Engineer: The target is a bacterial nucleotidyltransferase domain protein, possibly just one domain of it: MPIAKDKKDYVNKIMDEIVGSMRRIFGDDLRQVILFGSYARGEEEVYSDMDVMVLVNLRDAELCKYNNVLAEVMTDISVKYGVLPAIIDKNYEQFYHWLPVLPFYRNVKNEGIEFYAS

The starting nanobody, numbered sequentially along its chain, is: QVQLQESGGGLVQPGGSLRLSCAASGRTDDSYRAGWFRQAPGKGREFVASINWIAGVTDYTDSVKGRFTISRDNAKNTMYLQMNNLKPEDTATYYCARRETGGSRNRAEDYEHWGQGTQVTVSS

In silico complex, binder last:
């Protein structure tokens, strides 16, 4: 494992590339990109998922059409950096609507590190 | 860089139909949204229709809804605009365009790649 400073720089580099891909794919529909889970807490293990929430101005029915292109991004990142990205895309308004009642969404908001906002 | 070529324009009587084609060549793997814009004399370019290349979701300006249909053929890397029940106010130069990013916004300045235009004239 790299030292803490090197690890933080490594994670930021990967997140910058993920944000770039999300901006290209979703364009003006992209609202937020949030790193959460063990990577956000600094508790990741070698096989930990790199959990990324992507909030967009698209309805859930439309989001399923993006599964293949998102899988390609996750594969490219995994091959290039040796991490296990898990990208979750959700409707922005739905995320904030359910935020007060869903523990998972509260955890993303509370512990997450925001890498993009529009 | 992607290169776009429109075809299918012409002179048609009111109530008639035309089908525009936009063939793309070059580096097309960067284009996530494609659309049609038009420009009448003395006016700016206005949005007509767009299609999301990933999701296939379409959008139309209000004045063409129900009359125009945008579609795509991924195998031919070609986009189409079927124009039915044409009116004199549809007279314009029609441009196909592609943008490198996705998104739902339909401003001309959001599109980076443009064809040369094809003239559509609706007159008796």
């Amino acid at each position: 494992m790299p030292i803490a400073k090197d690890k933080k720089d490594y994670v930021n580099k990967i997140m910058d590339e993920i944000v770039g891909s999300m901006r290209r794919i979703f364009g003006d529909d992209l609202r937020q990109v949030i790193l959460f889970g063990s990577y956000a807490r600094g508790e990741e293990e070698v096989y930990s998922d790199m959990d990324v929430m992507v909030l967009v101005n698209l309805r859930d029915a439309e989001l399923c059409k993006y599964n293949n292109v998102l899988a390609e991004v996750m594969t490219d990142i995994s091959v290039k950096y040796g991490v296990l990205p898990a990208i979750i895309d959700k409707n922005y308004e739905q995320f904030y609507h359910w935020l007060p009642v869903l523990p998972f969404y509260r955890n993303v908001k509370n512990e997450g590190i925001e890498f993009y906002a529009s | 860089q992607v290169q776009l070529q429109e075809s299918g324009g012409g002179l048609v009587q009111p109530g008639g139909s035309l089908r525009l084609s936009c063939a793309a060549s070059g580096r097309t793997d960067d284009s996530y949204r494609a659309g049609w814009f038009r420009q009448a004399p003395g006016k700016g370019r206005e949005f007509v229709a767009s299609i999301n290349w990933i999701a296939g979701v379409t959008d139309y300006t209000d004045s063409v809804k129900g009359r125009f249909t945008i579609s795509r053929d991924n195998a031919k890397n070609t986009m189409y605009l079927q124009m039915n029940n044409l009116k004199p106010e549809d007279t314009a130069t029609y441009y196909c365009a592609r943008r490198e990013t996705g998104g739902s916004r339909n401003r001309a300045e959001d599109y980076e790649h443009w064809g040369q235009g094809t003239q559509v004239t609706v007159s008796s």

Where does it sit?

Analyst: Its CDR3 lies along the target's R24 to D29, where a helix runs into an acidic loop. CDR2 meets the target's K65, Y66 and V69 on another helix. All structures and binding effects here are computed, and none is measured.

Engineer: The binder's G103, in CDR3, makes a backbone-to-backbone hydrogen bond with the target's F26. What does G103I do?

Analyst: Predicted binding is much weaker, and no reliable pose emerges. Such a close backbone approach probably leaves little room for a side chain.

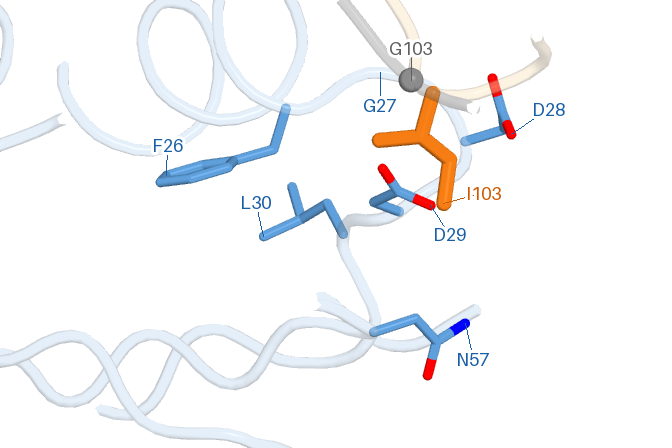
G103I overlaid on the earlier pose near the target's F26 to D29, with the old side chain gray, the new one orange and target residues blue. Only one of the repeated predictions is pictured each time, with dashes for its possible hydrogen bonds; the text goes by what most predictions agree on, which may be fewer bonds.

Engineer: Take S31G+I54L+T101D. S31 in CDR1 has no stable contact, I54 in CDR2 rests on the target's Y66 and V69, and T101 in CDR3 on its R24.

Analyst: Predicted affinity rises, making this the running best. G31 grazes the target's R24, L54 brushes its I25 and V69, and D101 rests on its G27. The binder's N52 moves its hydrogen bond from the target's Y66 to the I25 backbone. The binder's A55 and V57 gain packing on the target's V69 and K65 respectively, while the binder's Y32 loses its contacts. The interface seems to resettle, with no one edit clearly responsible.

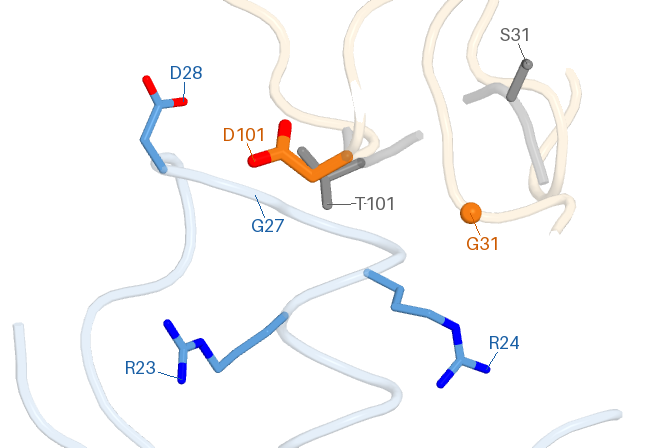
T101D and S31G beside the target's R23, R24, G27 and D28.

Engineer: What about N52V+R99L+S104T? N52 has that bond to the target's I25, while in CDR3, R99 forms a salt bridge with its D28 and S104 hydrogen-bonds to its D29.

Analyst: This is expected to be a far weaker binder, with no dependable pose. Valine and leucine cannot make those polar side-chain contacts, a plausible cause, though the edits cannot be separated.

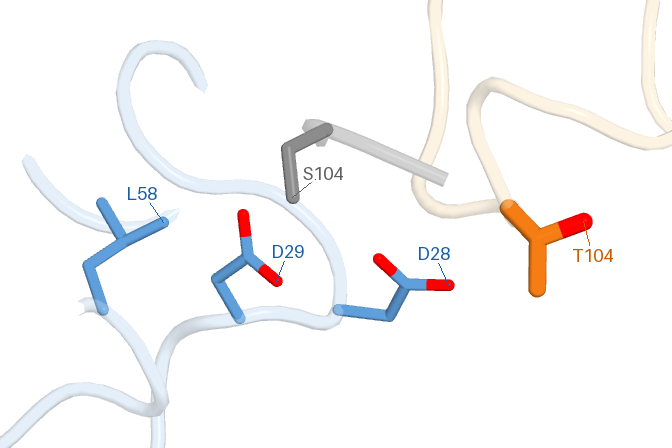
S104T overlaid on the earlier pose near the target's D28, D29 and L58.

Engineer: N106 in CDR3 has no lasting contact with the target. How does N106G fare?

Analyst: It is computed to be highly unfavorable, and the pose becomes uncertain. Contacts do not explain this; glycine may make the loop too flexible.

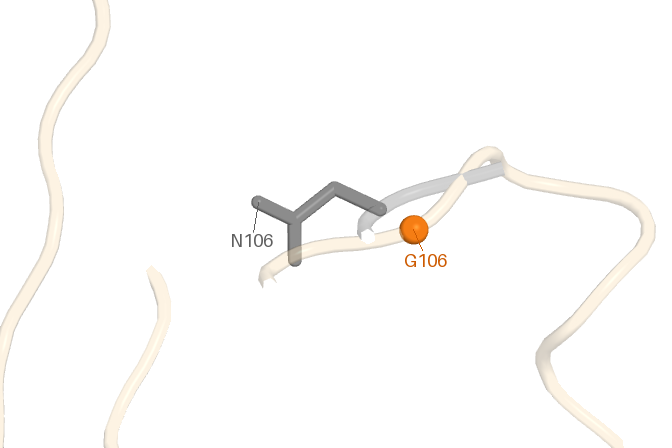
N106G, with no target residue close enough to draw.

Engineer: And N52D+D101S+G103D? N52 bonds to the target's I25, D101 lies on its G27, and G103 now skims its F26 to D29.

Analyst: Predicted affinity falls steeply, leaving no trustworthy pose. Aspartate at 103 may be crowded and repelled by the acidic loop, but the other edits could contribute.

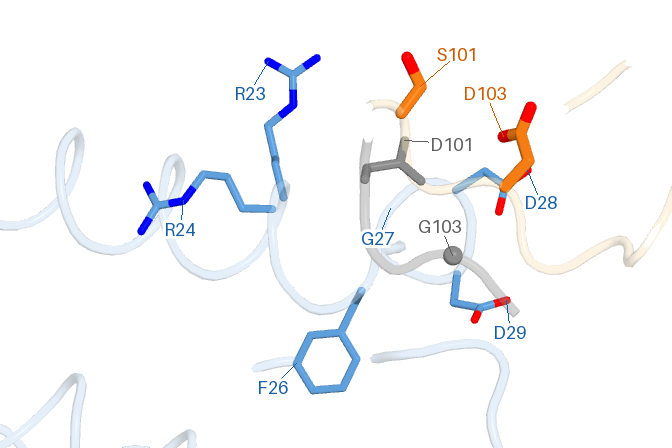
D101S and G103D overlaid on the earlier pose near the target's R24 and F26 to D29.

Engineer: Consider G31N+A55L+R105F. G31 grazes the target's R24, A55 sits against its Y66 and V69, and R105 in CDR3 now forms a salt bridge with its D28.

Analyst: Predicted binding is far weaker, without a credible pose. Phenylalanine cannot keep the salt bridge, and leucine may crowd the helix, though neither is tested alone.

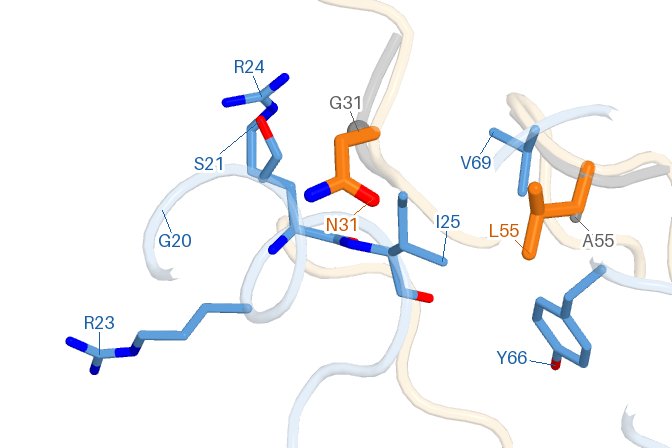
A55L and G31N overlaid on the earlier pose near the target's R24, I25, Y66 and V69.

Engineer: What happens with D29E+D101L+G103A? The binder's own D29, in CDR1, forms a salt bridge with the target's R24. D101 touches the target's G27, and G103 skims its F26 to D29.

Analyst: The combination is computed to be unfavorable, and the nanobody docks differently. E29 brushes the target's L102, P103 and F104, L101 rests on that F104, and A103 grazes the target's S38 and R41. The shift suggests a poorer fit at the original site.

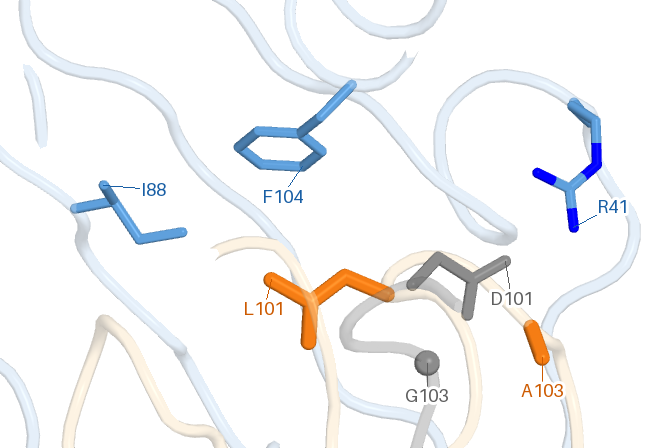
D101L and G103A near the target's R41, I88 and F104, with the old binder overlaid on the new pose.

Engineer: R99 pairs with the target's D28. What does R99F do alone?

Analyst: Predicted affinity falls sharply, and no convincing pose remains. An uncharged ring cannot complement aspartate, so the salt bridge probably helps anchor CDR3.

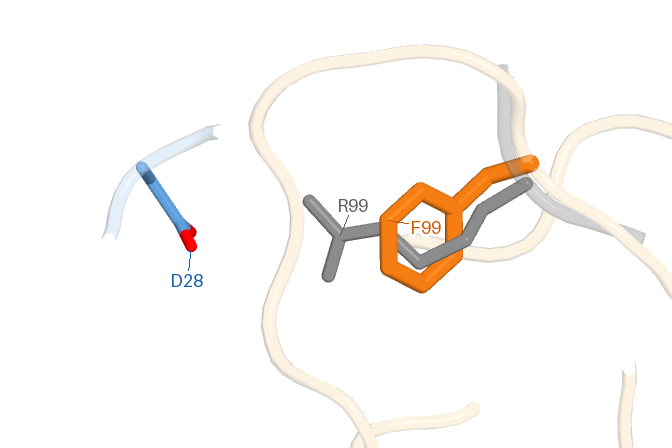
R99F overlaid on the earlier pose beside the target's D28.

Engineer: A108 in CDR3 makes no consistent target contact. What about A108P?

Analyst: The variant is expected to be a stronger binder and becomes the running best. P108 has no consistent contact either, so the interface offers no explanation. Proline may stiffen the loop in a useful shape.

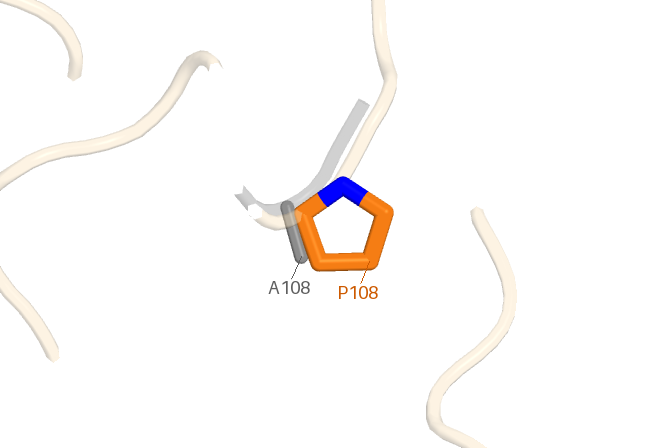
A108P, with no target residue within drawing range.

Engineer: The binder's D30, in CDR1, lightly touches the target's R24. How does D30S compare?

Analyst: Predicted binding is weaker, and S30 holds no stable contact. Even a loosely placed negative charge probably helps near that arginine.

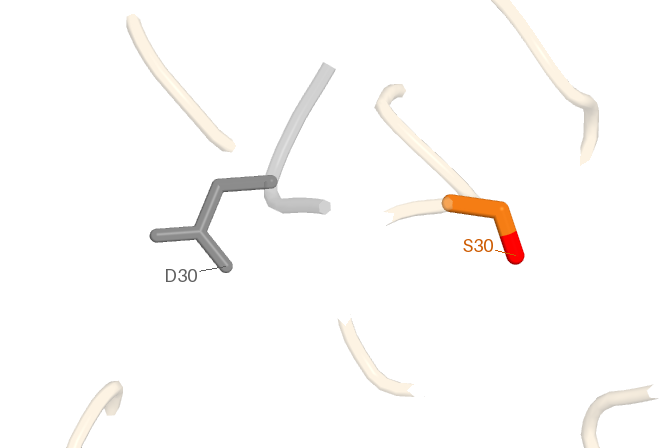
D30S, with the old binder overlaid on the new pose and no target residue near enough to show.

Engineer: What does G103S do, where glycine skims the target's F26 to D29?

Analyst: Predicted affinity falls, although S103 gains a hydrogen bond to the backbone of the target's D28. Every replacement so far fits the idea that this spot needs glycine's small size or backbone freedom.

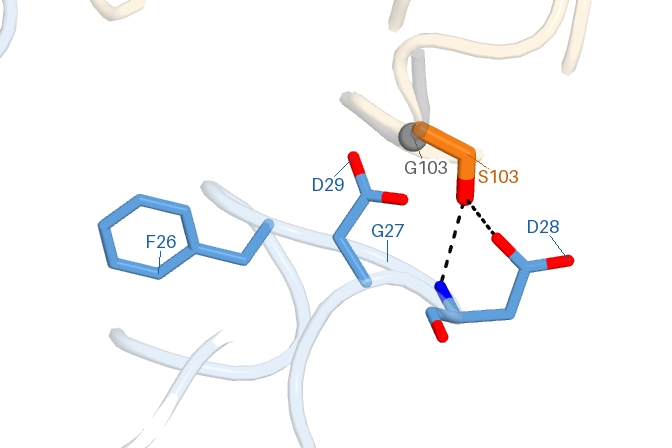
G103S beside the target's F26, G27, D28 and D29.

Engineer: Take N52T+D101N+S104I. N52 bonds to the target's I25 backbone, D101 rests on its G27, and S104 bonds to its D29.

Analyst: Together they are computed to be strongly unfavorable, with no reliable pose. Isoleucine lacks serine's hydroxyl, and threonine may not reach as far as asparagine, but the cost cannot be apportioned.

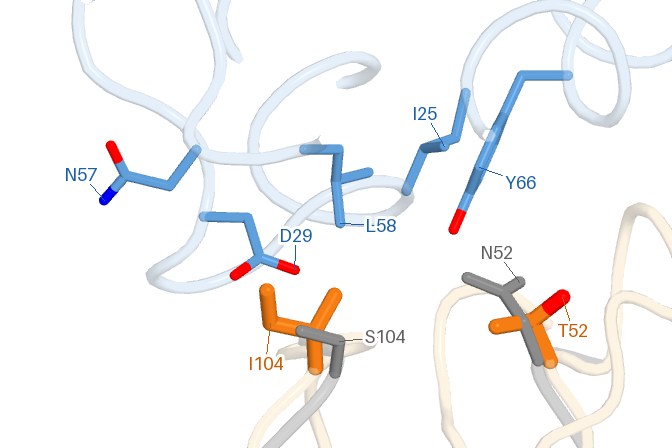
S104I and N52T overlaid on the earlier pose near the target's I25, D29, L58 and Y66.

Engineer: G102 in CDR3 lightly touches the target's R24 to G27. What about G102S?

Analyst: Predicted binding is stronger, so this becomes the running best. S102 hydrogen-bonds to the backbone of the target's R24, I25 and G27. Helix ends expose carbonyl groups, and a small hydroxyl probably caps them well.

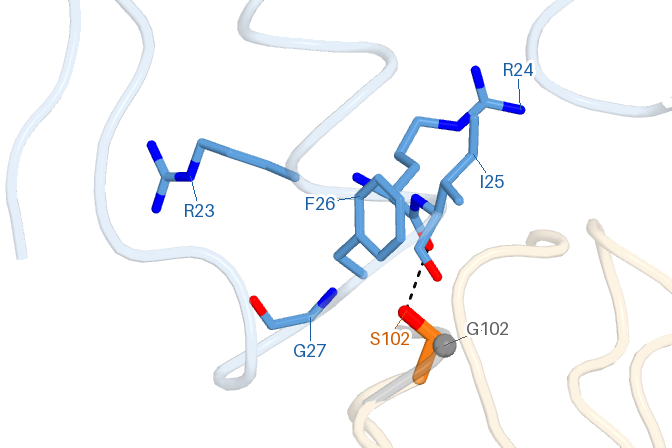
G102S beside the target's R23 to G27.

Engineer: The binder's D101 now lies against the target's G27 and D28, bonding to the D28 backbone with the two negative charges close together. What does D101T do?

Analyst: It is expected to be a weaker binder. T101 keeps the backbone bond but loses the packing, which suggests that aspartate's fit outweighs the repulsion.

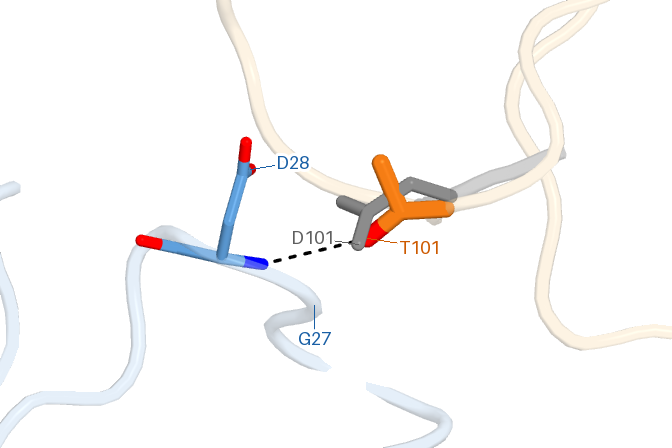
D101T beside the target's G27 and D28.

Engineer: And D101K, replacing that same aspartate against the target's G27 and D28?

Analyst: Predicted affinity falls a long way. K101 finds no stable contact, and the binder's D30 loses the salt bridge it makes with the target's R24 in the running best. Despite its opposite charge to the acidic loop, lysine seems to fit poorly.

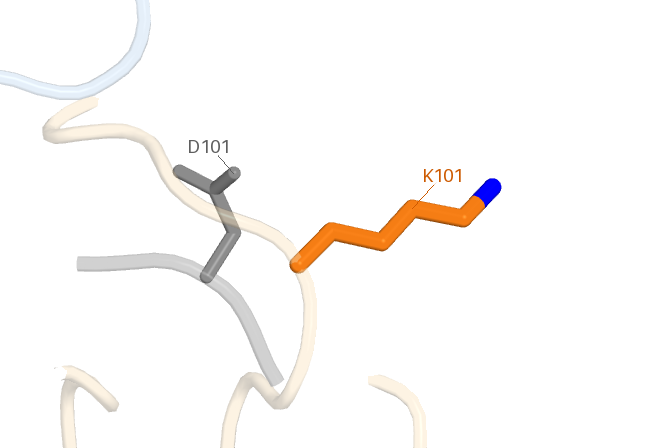
D101K, with the old binder overlaid on the new pose and no target residue close enough to draw.

Engineer: What about V57I+R99K+S104L? V57 in CDR2 rests on the target's K65 and Y66, R99 pairs with its D28, and S104 bonds to its D29.

Analyst: Predicted binding is much weaker, and the pose changes. I57 and L104 have no lasting contacts, while K99 pairs with the target's D49. Losing serine's hydroxyl or arginine's geometry may release the loop, but no edit is isolated.

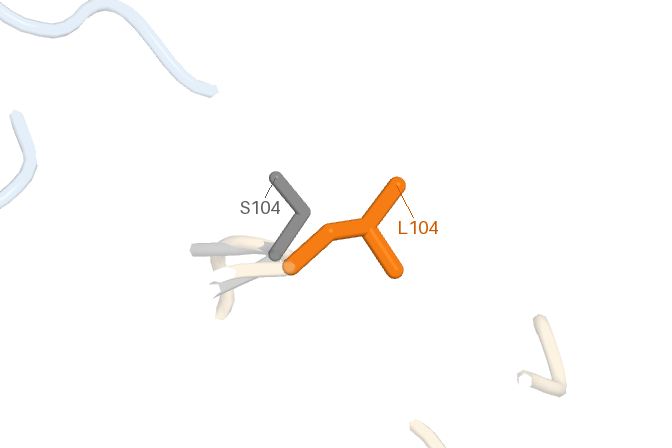
S104L, with the old binder overlaid on the new pose and no target residue in drawing range.

Engineer: Which design is best overall?

Analyst: The one carrying S31G+I54L+T101D+G102S+A108P, which has a confidently modelled interface and is expected to be a far stronger binder than the start: QVQLQESGGGLVQPGGSLRLSCAASGRTDDGYRAGWFRQAPGKGREFVASINWLAGVTDYTDSVKGRFTISRDNAKNTMYLQMNNLKPEDTATYYCARREDSGSRNRPEDYEHWGQGTQVTVSS

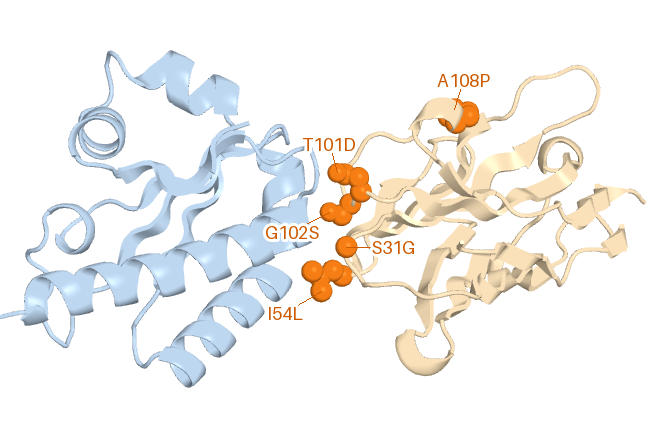
The final complex, with the target pale blue, the binder pale orange and side chains that differ from the start as orange spheres.

Engineer: What does this target want from a binder?

Analyst: The predictions favor a close, polar CDR3 along the target's R24 to D29. That means arginines at binder positions 99 and 105 for the target's D28, and serine at 104 for its D29, though 104 and 105 change only alongside other edits. They also favor aspartate at 101, serine at 102 for the exposed backbone, and glycine at 103. Behind the interface, N106 and P108 may hold the loop's shape.

Elsewhere, the favored binder has an acidic D30 facing the target's R24 and N52 bonding to its I25 backbone. The binder's L54, A55 and V57 supply modest nonpolar side chains against the two helices. The predictions argue against any side chain at 103, an aromatic ring at 99, threonine or lysine at 101, serine at 30 and glycine at 106.